The target is the small ribosomal subunit protein bS18, and the binder is a small three-helix protein.

Target sequence: MTNQNQSQTQTTQTVEKVSSRQKKKKRVCSFCVERIYDIDYKDVNRLKKFLTERGKIMPRRTTGNCARHQRQLTRAIKRARILALLPFIVE
Starting binder sequence: QSEVERLWDEFEKYARKAAKSSIKGKKIILAELQSLYEEVAAMAEDVERRAGDDEELREMLEDYRDILLMMAFVIDFMEEALEAAEHQ

A model of the two together, with the target as the first chain:
């Protein structure tokens, strides 16, 4: 953990191999840890945790989600937004 | 991906306008949504023709299909509601 090659987007070799992670916590994909294959757009309380105070979807670097789950999260949130509007659209 | 995000934003914009509109306004927005649907469908067809076994293009196609599904759902819902209003 502490002496890892942390450059995942680029192959980078750092001169200092040992550094504290306390300053910037690495996030792991919680959906992978929980073995969630498909993200449920109806689980509003879970989805809300991935929105900023302004309601924007948090980027991968902030969430720590893997690419697959980040794509699913984005879709789930966008679906949930439309569905929340639906009663007013048909009214 | 950036294109898909733009299309979602445009779709959401129409949905929010419809939510605030009268019946007459909803008919106008329905036409706009149908036009956007056809535009996105054409984009999806283009991606499908080019995709083959390309994983990135396949993911993009899935994203287009997801928007199209939600747009079709909203369009169908609005058509039913507007039809019901005409029979009042």
């Amino acid at each position: 953990m502490t002496n890892q090659n942390q450059s995942q987007t680029q192959t980078t070799q750092t001169v200092e191999k040992v550094s504290s992670r306390q300053k910037k916590k690495k996030r792991v994909c919680s959906f992978c840890v929980e073995r969630i294959y498909d993200i449920d757009y109806k689980d509003v309380n879970r989805l809300k945790k991935f929105l900023t105070e302004r309601g924007k979807i948090m980027p991968r670097r902030t969430t720590g989600n893997c690419a697959r789950h980040q794509r699913q999260l984005t879709r789930a949130i966008k679906r949930a937004r439309i569905l929340a509007l639906l009663p007013f659209i048909v009214e | 991906q950036s294109e898909v995000e733009r299309l979602w934003d445009e779709f959401e914009k129409y949905a929010r306008k419809a939510a605030k509109s009268s019946i007459k306004g909803k008919k106008i927005i329905l036409a706009e949504l149908q036009s956007l649907y056809e535009e996105v469908a054409a984009m999806a067809e283009d991606v499908e023709r080019r995709a083959g076994d390309d994983e990135e293009l396949r993911e993009m196609l899935e994203d287009y299909r997801d928007i199209l599904l939600m747009m079709a759902f909203v369009i169908d819902f609005m058509e039913e509601a507007l039809e019901a209003a005409e029979h009042q």

Every judgement about binding below is read from predicted structures; nothing has been measured in a laboratory.

## Position 66, aspartate to phenylalanine

Should I expect D66F, on the binder's helix 3, to leave binding to the target intact, or change it? Change it, for the better, according to the prediction. D66 lies against the target's R75 and forms a salt bridge with its R79. F66 gives up that salt bridge but rests against R75, K78 and R79 together. A likely reason is that the larger aromatic side chain covers more of this patch than the small acid did. The variant becomes the current lead.

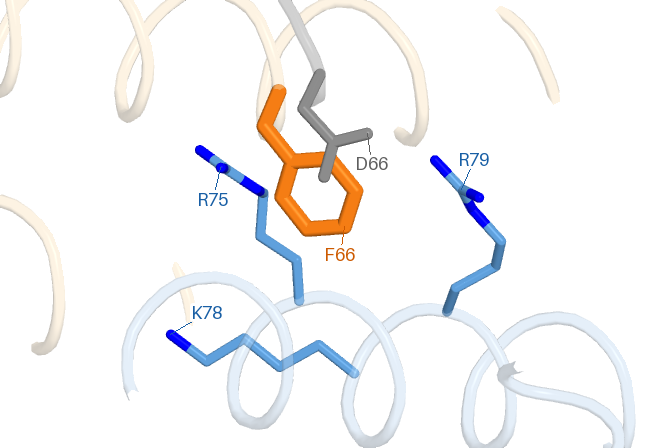
D66F on the binder, with the target's R75, K78 and R79; the old side chain is gray, the new one orange and the target's residues blue. In every panel, a dashed line is a polar contact in that particular model; only those that persist from model to model count as bonds in the text.

## Positions 8 and 77, two tyrosines

Estimate whether W8Y on helix 1, together with F77Y on helix 3, improves, impairs, or maintains binding. It likely impairs it, and by a large margin. In the current lead, W8 sits against the target's K78 and I82, while F77 covers L86 and V90. The variant gives no reliable predicted complex, so there are no new contacts to read. Both swaps add a polar hydroxyl where the old side chain met nonpolar residues, which may hurt, but the pair can't be separated here. D66F remains the lead.

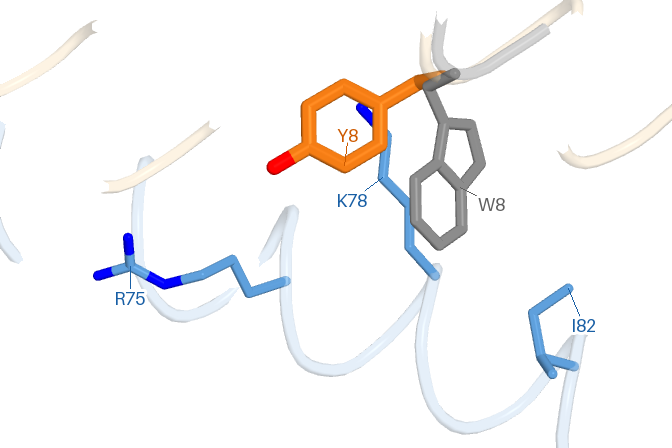
W8Y near the target's R75, K78 and I82, with the variant laid onto the earlier design's pose.

## Positions 15 and 19, two alanines replaced

Does A15D plus A19I, both on helix 1, render the binder less effective at binding the target? Yes, far less effective, by the prediction. A15 makes only light contact with the target's I82, L85 and I89, and A19 rests against F88 and I89. Again the model settles on no trustworthy complex. A plausible cause is the negative charge of D15 facing a nonpolar surface, though the bulkier I19 could also contribute. The lead is unchanged.

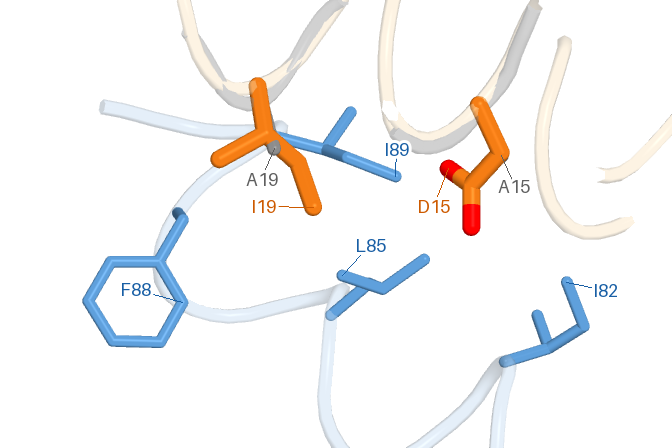
A15D and A19I near the target's I82, L85, F88 and I89, with the variant laid onto the earlier design's pose.

## Positions 8 and 81, tyrosine and valine

I'm planning to introduce W8Y with A81V, the second on helix 3. What happens to binding? Binding is predicted to decrease sharply. W8 still holds the target's K78 and I82 in the lead, and A81 touches V90. With both swaps in place, no dependable complex is predicted. W8Y has now appeared in two variants that fail this way, which invites suspicion of it, but each time it had a partner. The lead stays as it was.

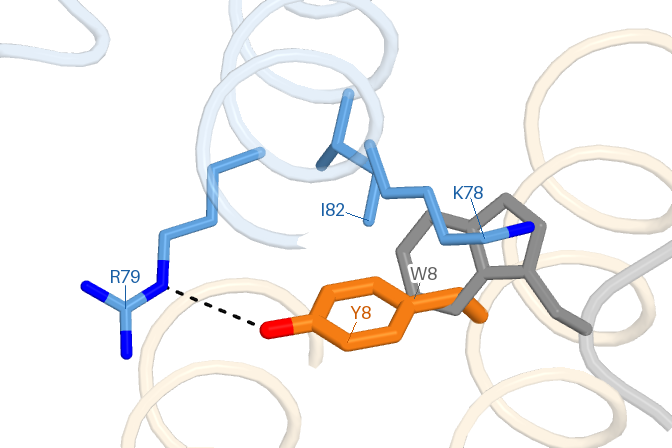
W8Y on the binder, with the target's K78, R79 and I82.

## Position 12, glutamate to isoleucine

Should I expect E12I, on helix 1, to leave binding intact, or change it? Change it, for the worse, the model suggests. E12 only grazes the target's R81 in the current lead, while I12 settles against I82. So the swap gains a nonpolar contact and still loses out. One inference is that a negative charge near the basic R81 is worth more than the extra greasy contact. The lead keeps E12.

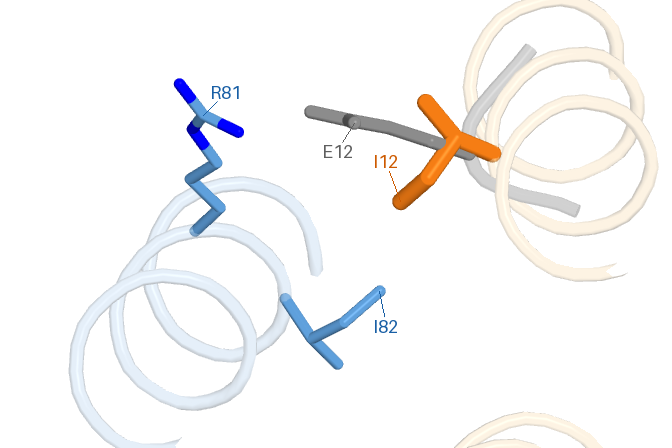
E12I on the binder, with the target's R81 and I82.

## Position 66, phenylalanine to methionine

Estimate whether F66M improves, impairs, or maintains binding. It likely impairs it. F66 spans the target's R75, K78 and R79; M66 keeps only R75. Elsewhere, the binder's E5 loses a salt bridge with K78, E62 loses one with R71, and W8 lets go of I82, while M70 gains L83. Methionine is nonpolar too, so the missing aromatic ring is a reasonable suspect. F66 stays in the lead.

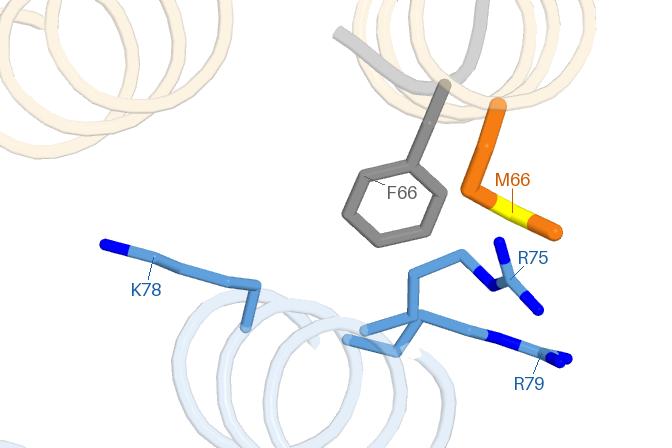
F66M on the binder, with the target's R75, K78 and R79.

## Position 15, alanine to valine

Does A15V render the binder less effective at binding the target? No, more effective, as predicted. A15 makes light contact with the target's I82, L85 and I89, whereas V15 sits firmly against L85. Nearby, F77 gains I89, though F66 loses K78 and A81 loses V90. The probable benefit is size: valine offers more nonpolar surface to a nonpolar part of the target. A15V joins D66F in the current lead.

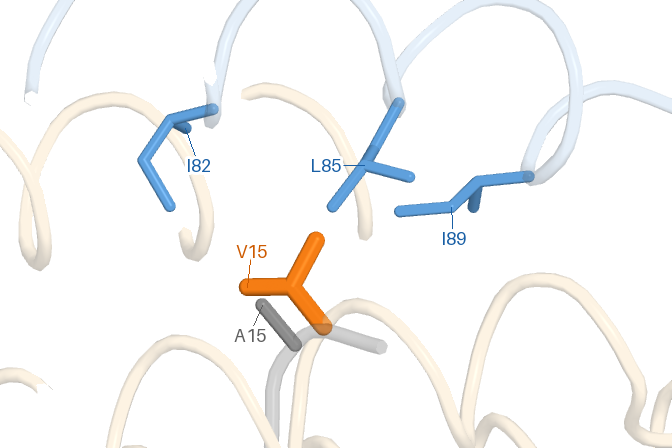
A15V on the binder, with the target's I82, L85 and I89.

## Positions 59 and 69, a charge removed and a charge added

I'm planning to introduce E59L and L69E, both on helix 3. What happens to binding? Binding is expected to increase. E59 has a salt bridge with the target's R71; L59 loses that, but keeps the contact with R71 and the hydrogen bond made by the binder's own backbone. L69 has no steady contact, while E69 forms a salt bridge with R79. The new opposite-charge pair may be what helps, but the two swaps were only tried together. Both enter the lead.

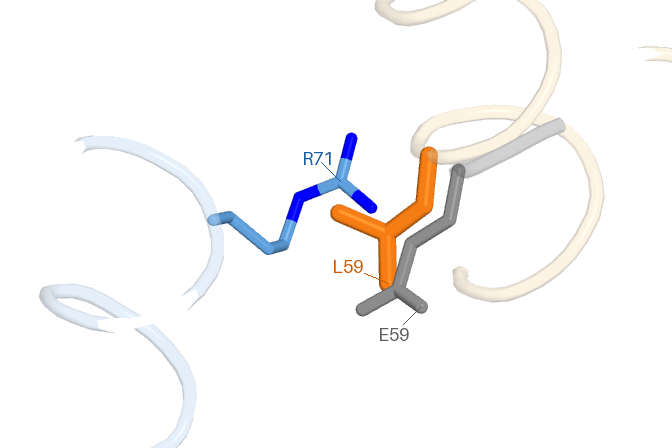
E59L on the binder, with the target's R71.

## Position 66, phenylalanine to glutamine

Should I expect F66Q to leave binding intact, or change it? Change it, much for the worse, the prediction says. F66 lies against the target's R75, K78 and R79, but Q66 merely brushes R75. The binder's E62 also loses its salt bridges with R71 and R75. New contacts do appear, including a salt bridge from D9 to K78, yet they don't rescue the variant. Glutamine is polar and lacks the ring, which probably makes it a poor stand-in. F66 remains.

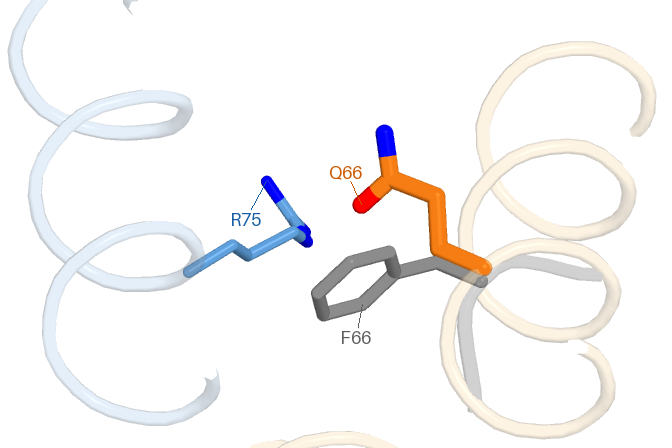
F66Q near the target's R75, with the old binder laid onto the new pose.

## Positions 66 and 69, tryptophan and aspartate

Estimate whether F66W with E69D improves, impairs, or maintains binding. It likely impairs it. W66 still covers the target's R75 and K78 but not R79, and D69 loses the salt bridge that E69 makes with R79. The binder's E12 gains I82 in exchange. Both swaps thus loosen the hold on R79, a plausible cause, and neither can be blamed alone. The lead keeps F66 and E69.

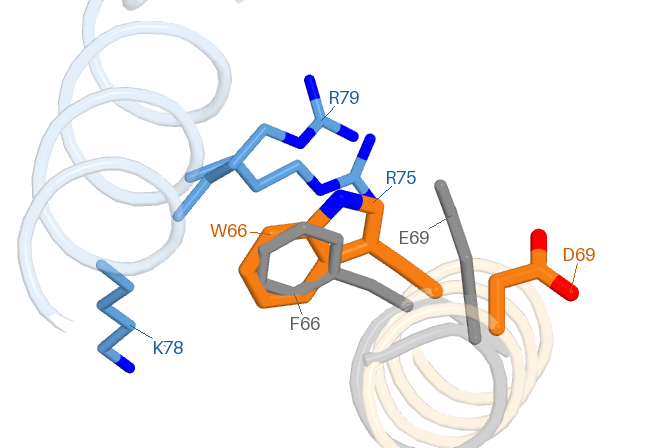
F66W and E69D on the binder, with the target's R75, K78 and R79.

## Position 2, serine to threonine

Does S2T, in the loop before helix 1, render the binder less effective at binding the target? No; about equally effective, by the model's reckoning. Neither S2 nor T2 has a steady contact with the target. The two side chains are also chemically alike, so little reason for change is visible. The swap isn't carried forward.

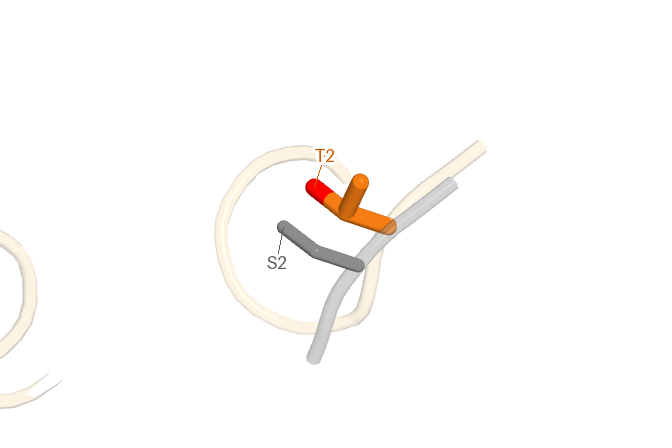
S2T on the binder, with no target residue close enough to be drawn.

## Positions 73 and 76, leucine and arginine

I'm planning to introduce F73L and D76R on helix 3. What happens to binding? Binding is predicted to stay roughly put. F73 rests against the target's L83 and L86, and L73 touches both only lightly. The binder's A18 also loses I89. D76 has no steady contact, and nor does R76. Leucine is still nonpolar, which may soften the loss, though the pair could hide opposing effects. The lead stands.

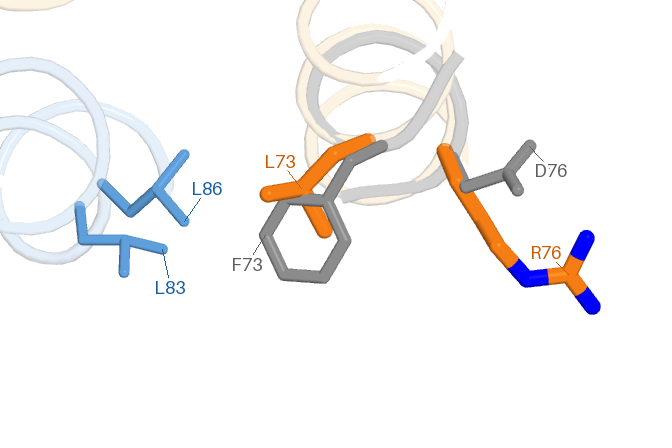
F73L and D76R on the binder, with the target's L83 and L86.

## Position 81, alanine to valine

Should I expect A81V, alone this time, to leave binding intact, or change it? Leave it about intact, as modelled. A81 touches the target's V90 lightly, and V81 touches I89 and V90 just as lightly. The extra bulk seems to buy no firm contact. Since this swap is tolerated here, W8Y looks the likelier culprit in the earlier pairing, although the lead has changed since then. A81 stays.

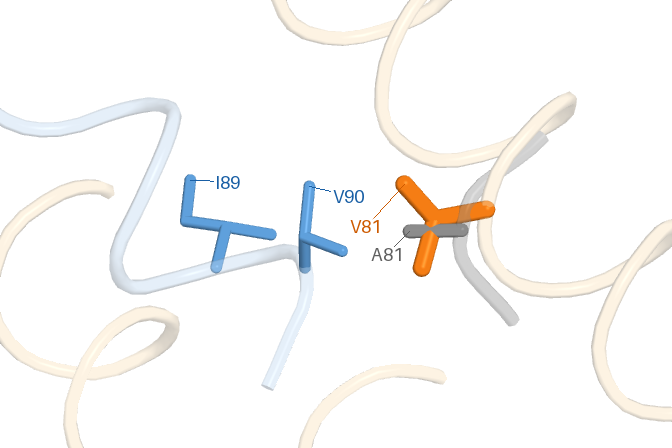
A81V on the binder, with the target's I89 and V90.

## Position 63, aspartate to glutamate

Estimate whether D63E, on helix 3, improves, impairs, or maintains binding. It likely impairs it. D63 forms a salt bridge with the target's R71, while E63 only skims R75. The binder's E62 loses its own salt bridge with R71, L59 loses its backbone hydrogen bond there, and W8 loses I82. The charge is the same, so the longer side chain probably fits this spot less well. D63 is kept.

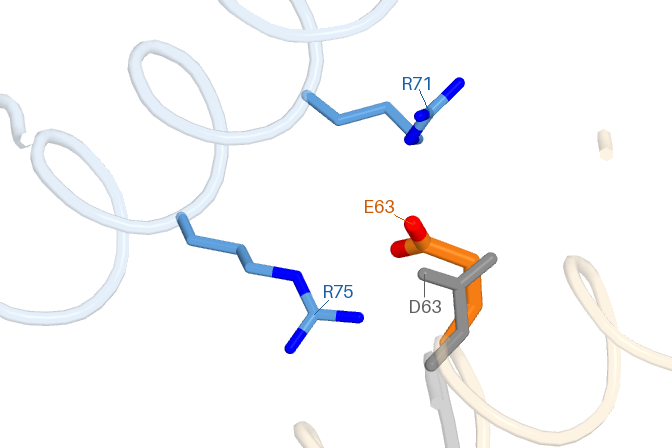
D63E on the binder, with the target's R71 and R75.

## Position 42, alanine to proline

Does A42P, on helix 2, render the binder less effective at binding the target? No; about equally effective, the prediction holds. Position 42 has no steady contact before or after, though the binder's A19 loses F88. Proline often disturbs helices, so a caution about folding is fair, but the contacts don't show why the swap is tolerated. It isn't adopted.

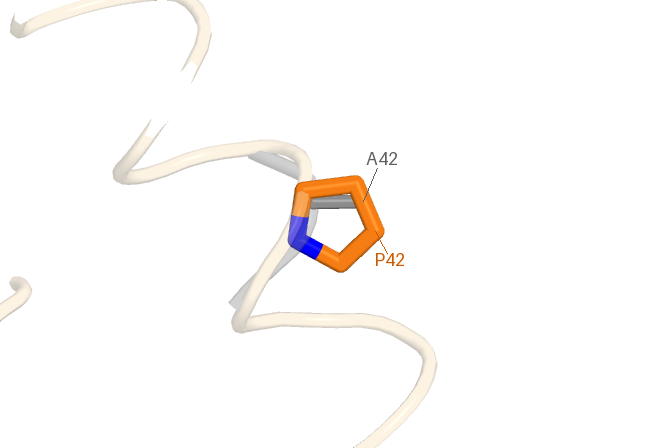
A42P on the binder, with no target residue close enough to be drawn.

## Positions 32 and 34, lysine and arginine

I'm planning to introduce E32K and Q34R on helix 2. What happens to binding? Binding is expected to stay about where it is. Neither position steadily meets the target, with the old side chains or the new. Added positive charge might be unwelcome beside a basic target, but here it is probably too far away to matter. The lead is unchanged.

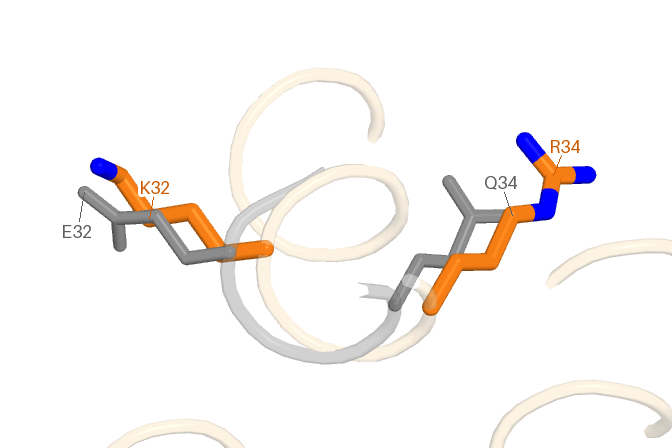
E32K and Q34R on the binder, with no target residue close enough to be drawn.

## Positions 26 and 70, arginine and lysine

Should I expect K26R on helix 2, with M70K on helix 3, to leave binding intact, or change it? Change it, much for the worse, by the prediction. K26's side chain hydrogen-bonds to the backbone of the target's I89; R26 keeps that and adds F88. M70 rests against R79 and I82, but K70 loses I82 and puts a positive charge near R79, whose salt bridge with E69 also disappears. Like charges repelling is the natural suspicion, though the swaps aren't separated.

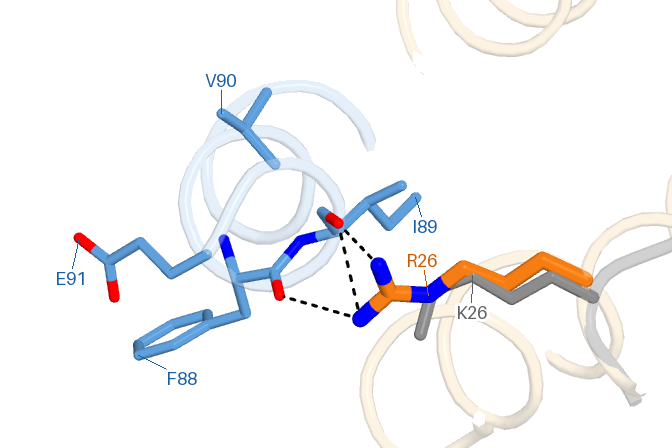
K26R on the binder, with the target's F88, I89, V90 and E91.

## The design that stands

The overall best carries D66F, A15V, E59L and L69E, and is predicted to be far better than the start.

Final binder sequence: QSEVERLWDEFEKYVRKAAKSSIKGKKIILAELQSLYEEVAAMAEDVERRAGDDEELRLMLEDYRFILEMMAFVIDFMEEALEAAEHQ

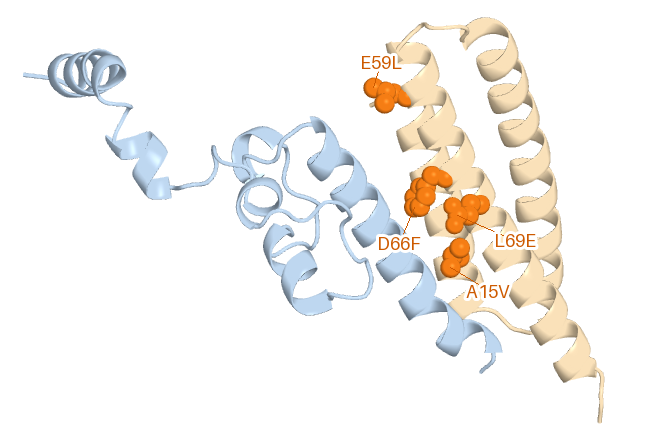
The whole final complex, target pale blue and binder pale orange, with the side chains that differ from the start as orange spheres.

## What this target wants from a binder

The predictions favor matching two kinds of surface. Toward the target's R71, R75, K78 and R79, they favor acids at 62, 63 and 69, with aspartate preferred over glutamate at 63. Among them, position 66 wants phenylalanine: aspartate, methionine and glutamine all fare worse, and tryptophan does too, though only alongside E69D. Acid isn't needed everywhere, since leucine at 59 is accepted in a winning pair.

Toward I82, L83, L85, L86, F88, I89 and V90, the binder needs nonpolar side chains at 11, 15, 18, 19, 70, 73, 77 and 78. Valine beats alanine at 15, while leucine at 73 and valine at 81 bring no clear gain. W8 bridges K78 and I82 and is best left alone, and position 12 favors glutamate over isoleucine. K26 anchors the backbone at I89.

Avoid polar glutamine at 66. Be wary of a charge at 15 or a lysine at 70, remembering that both were tested only in pairs. Swaps at 2, 32, 34 and 42, away from the target, are predicted to change little.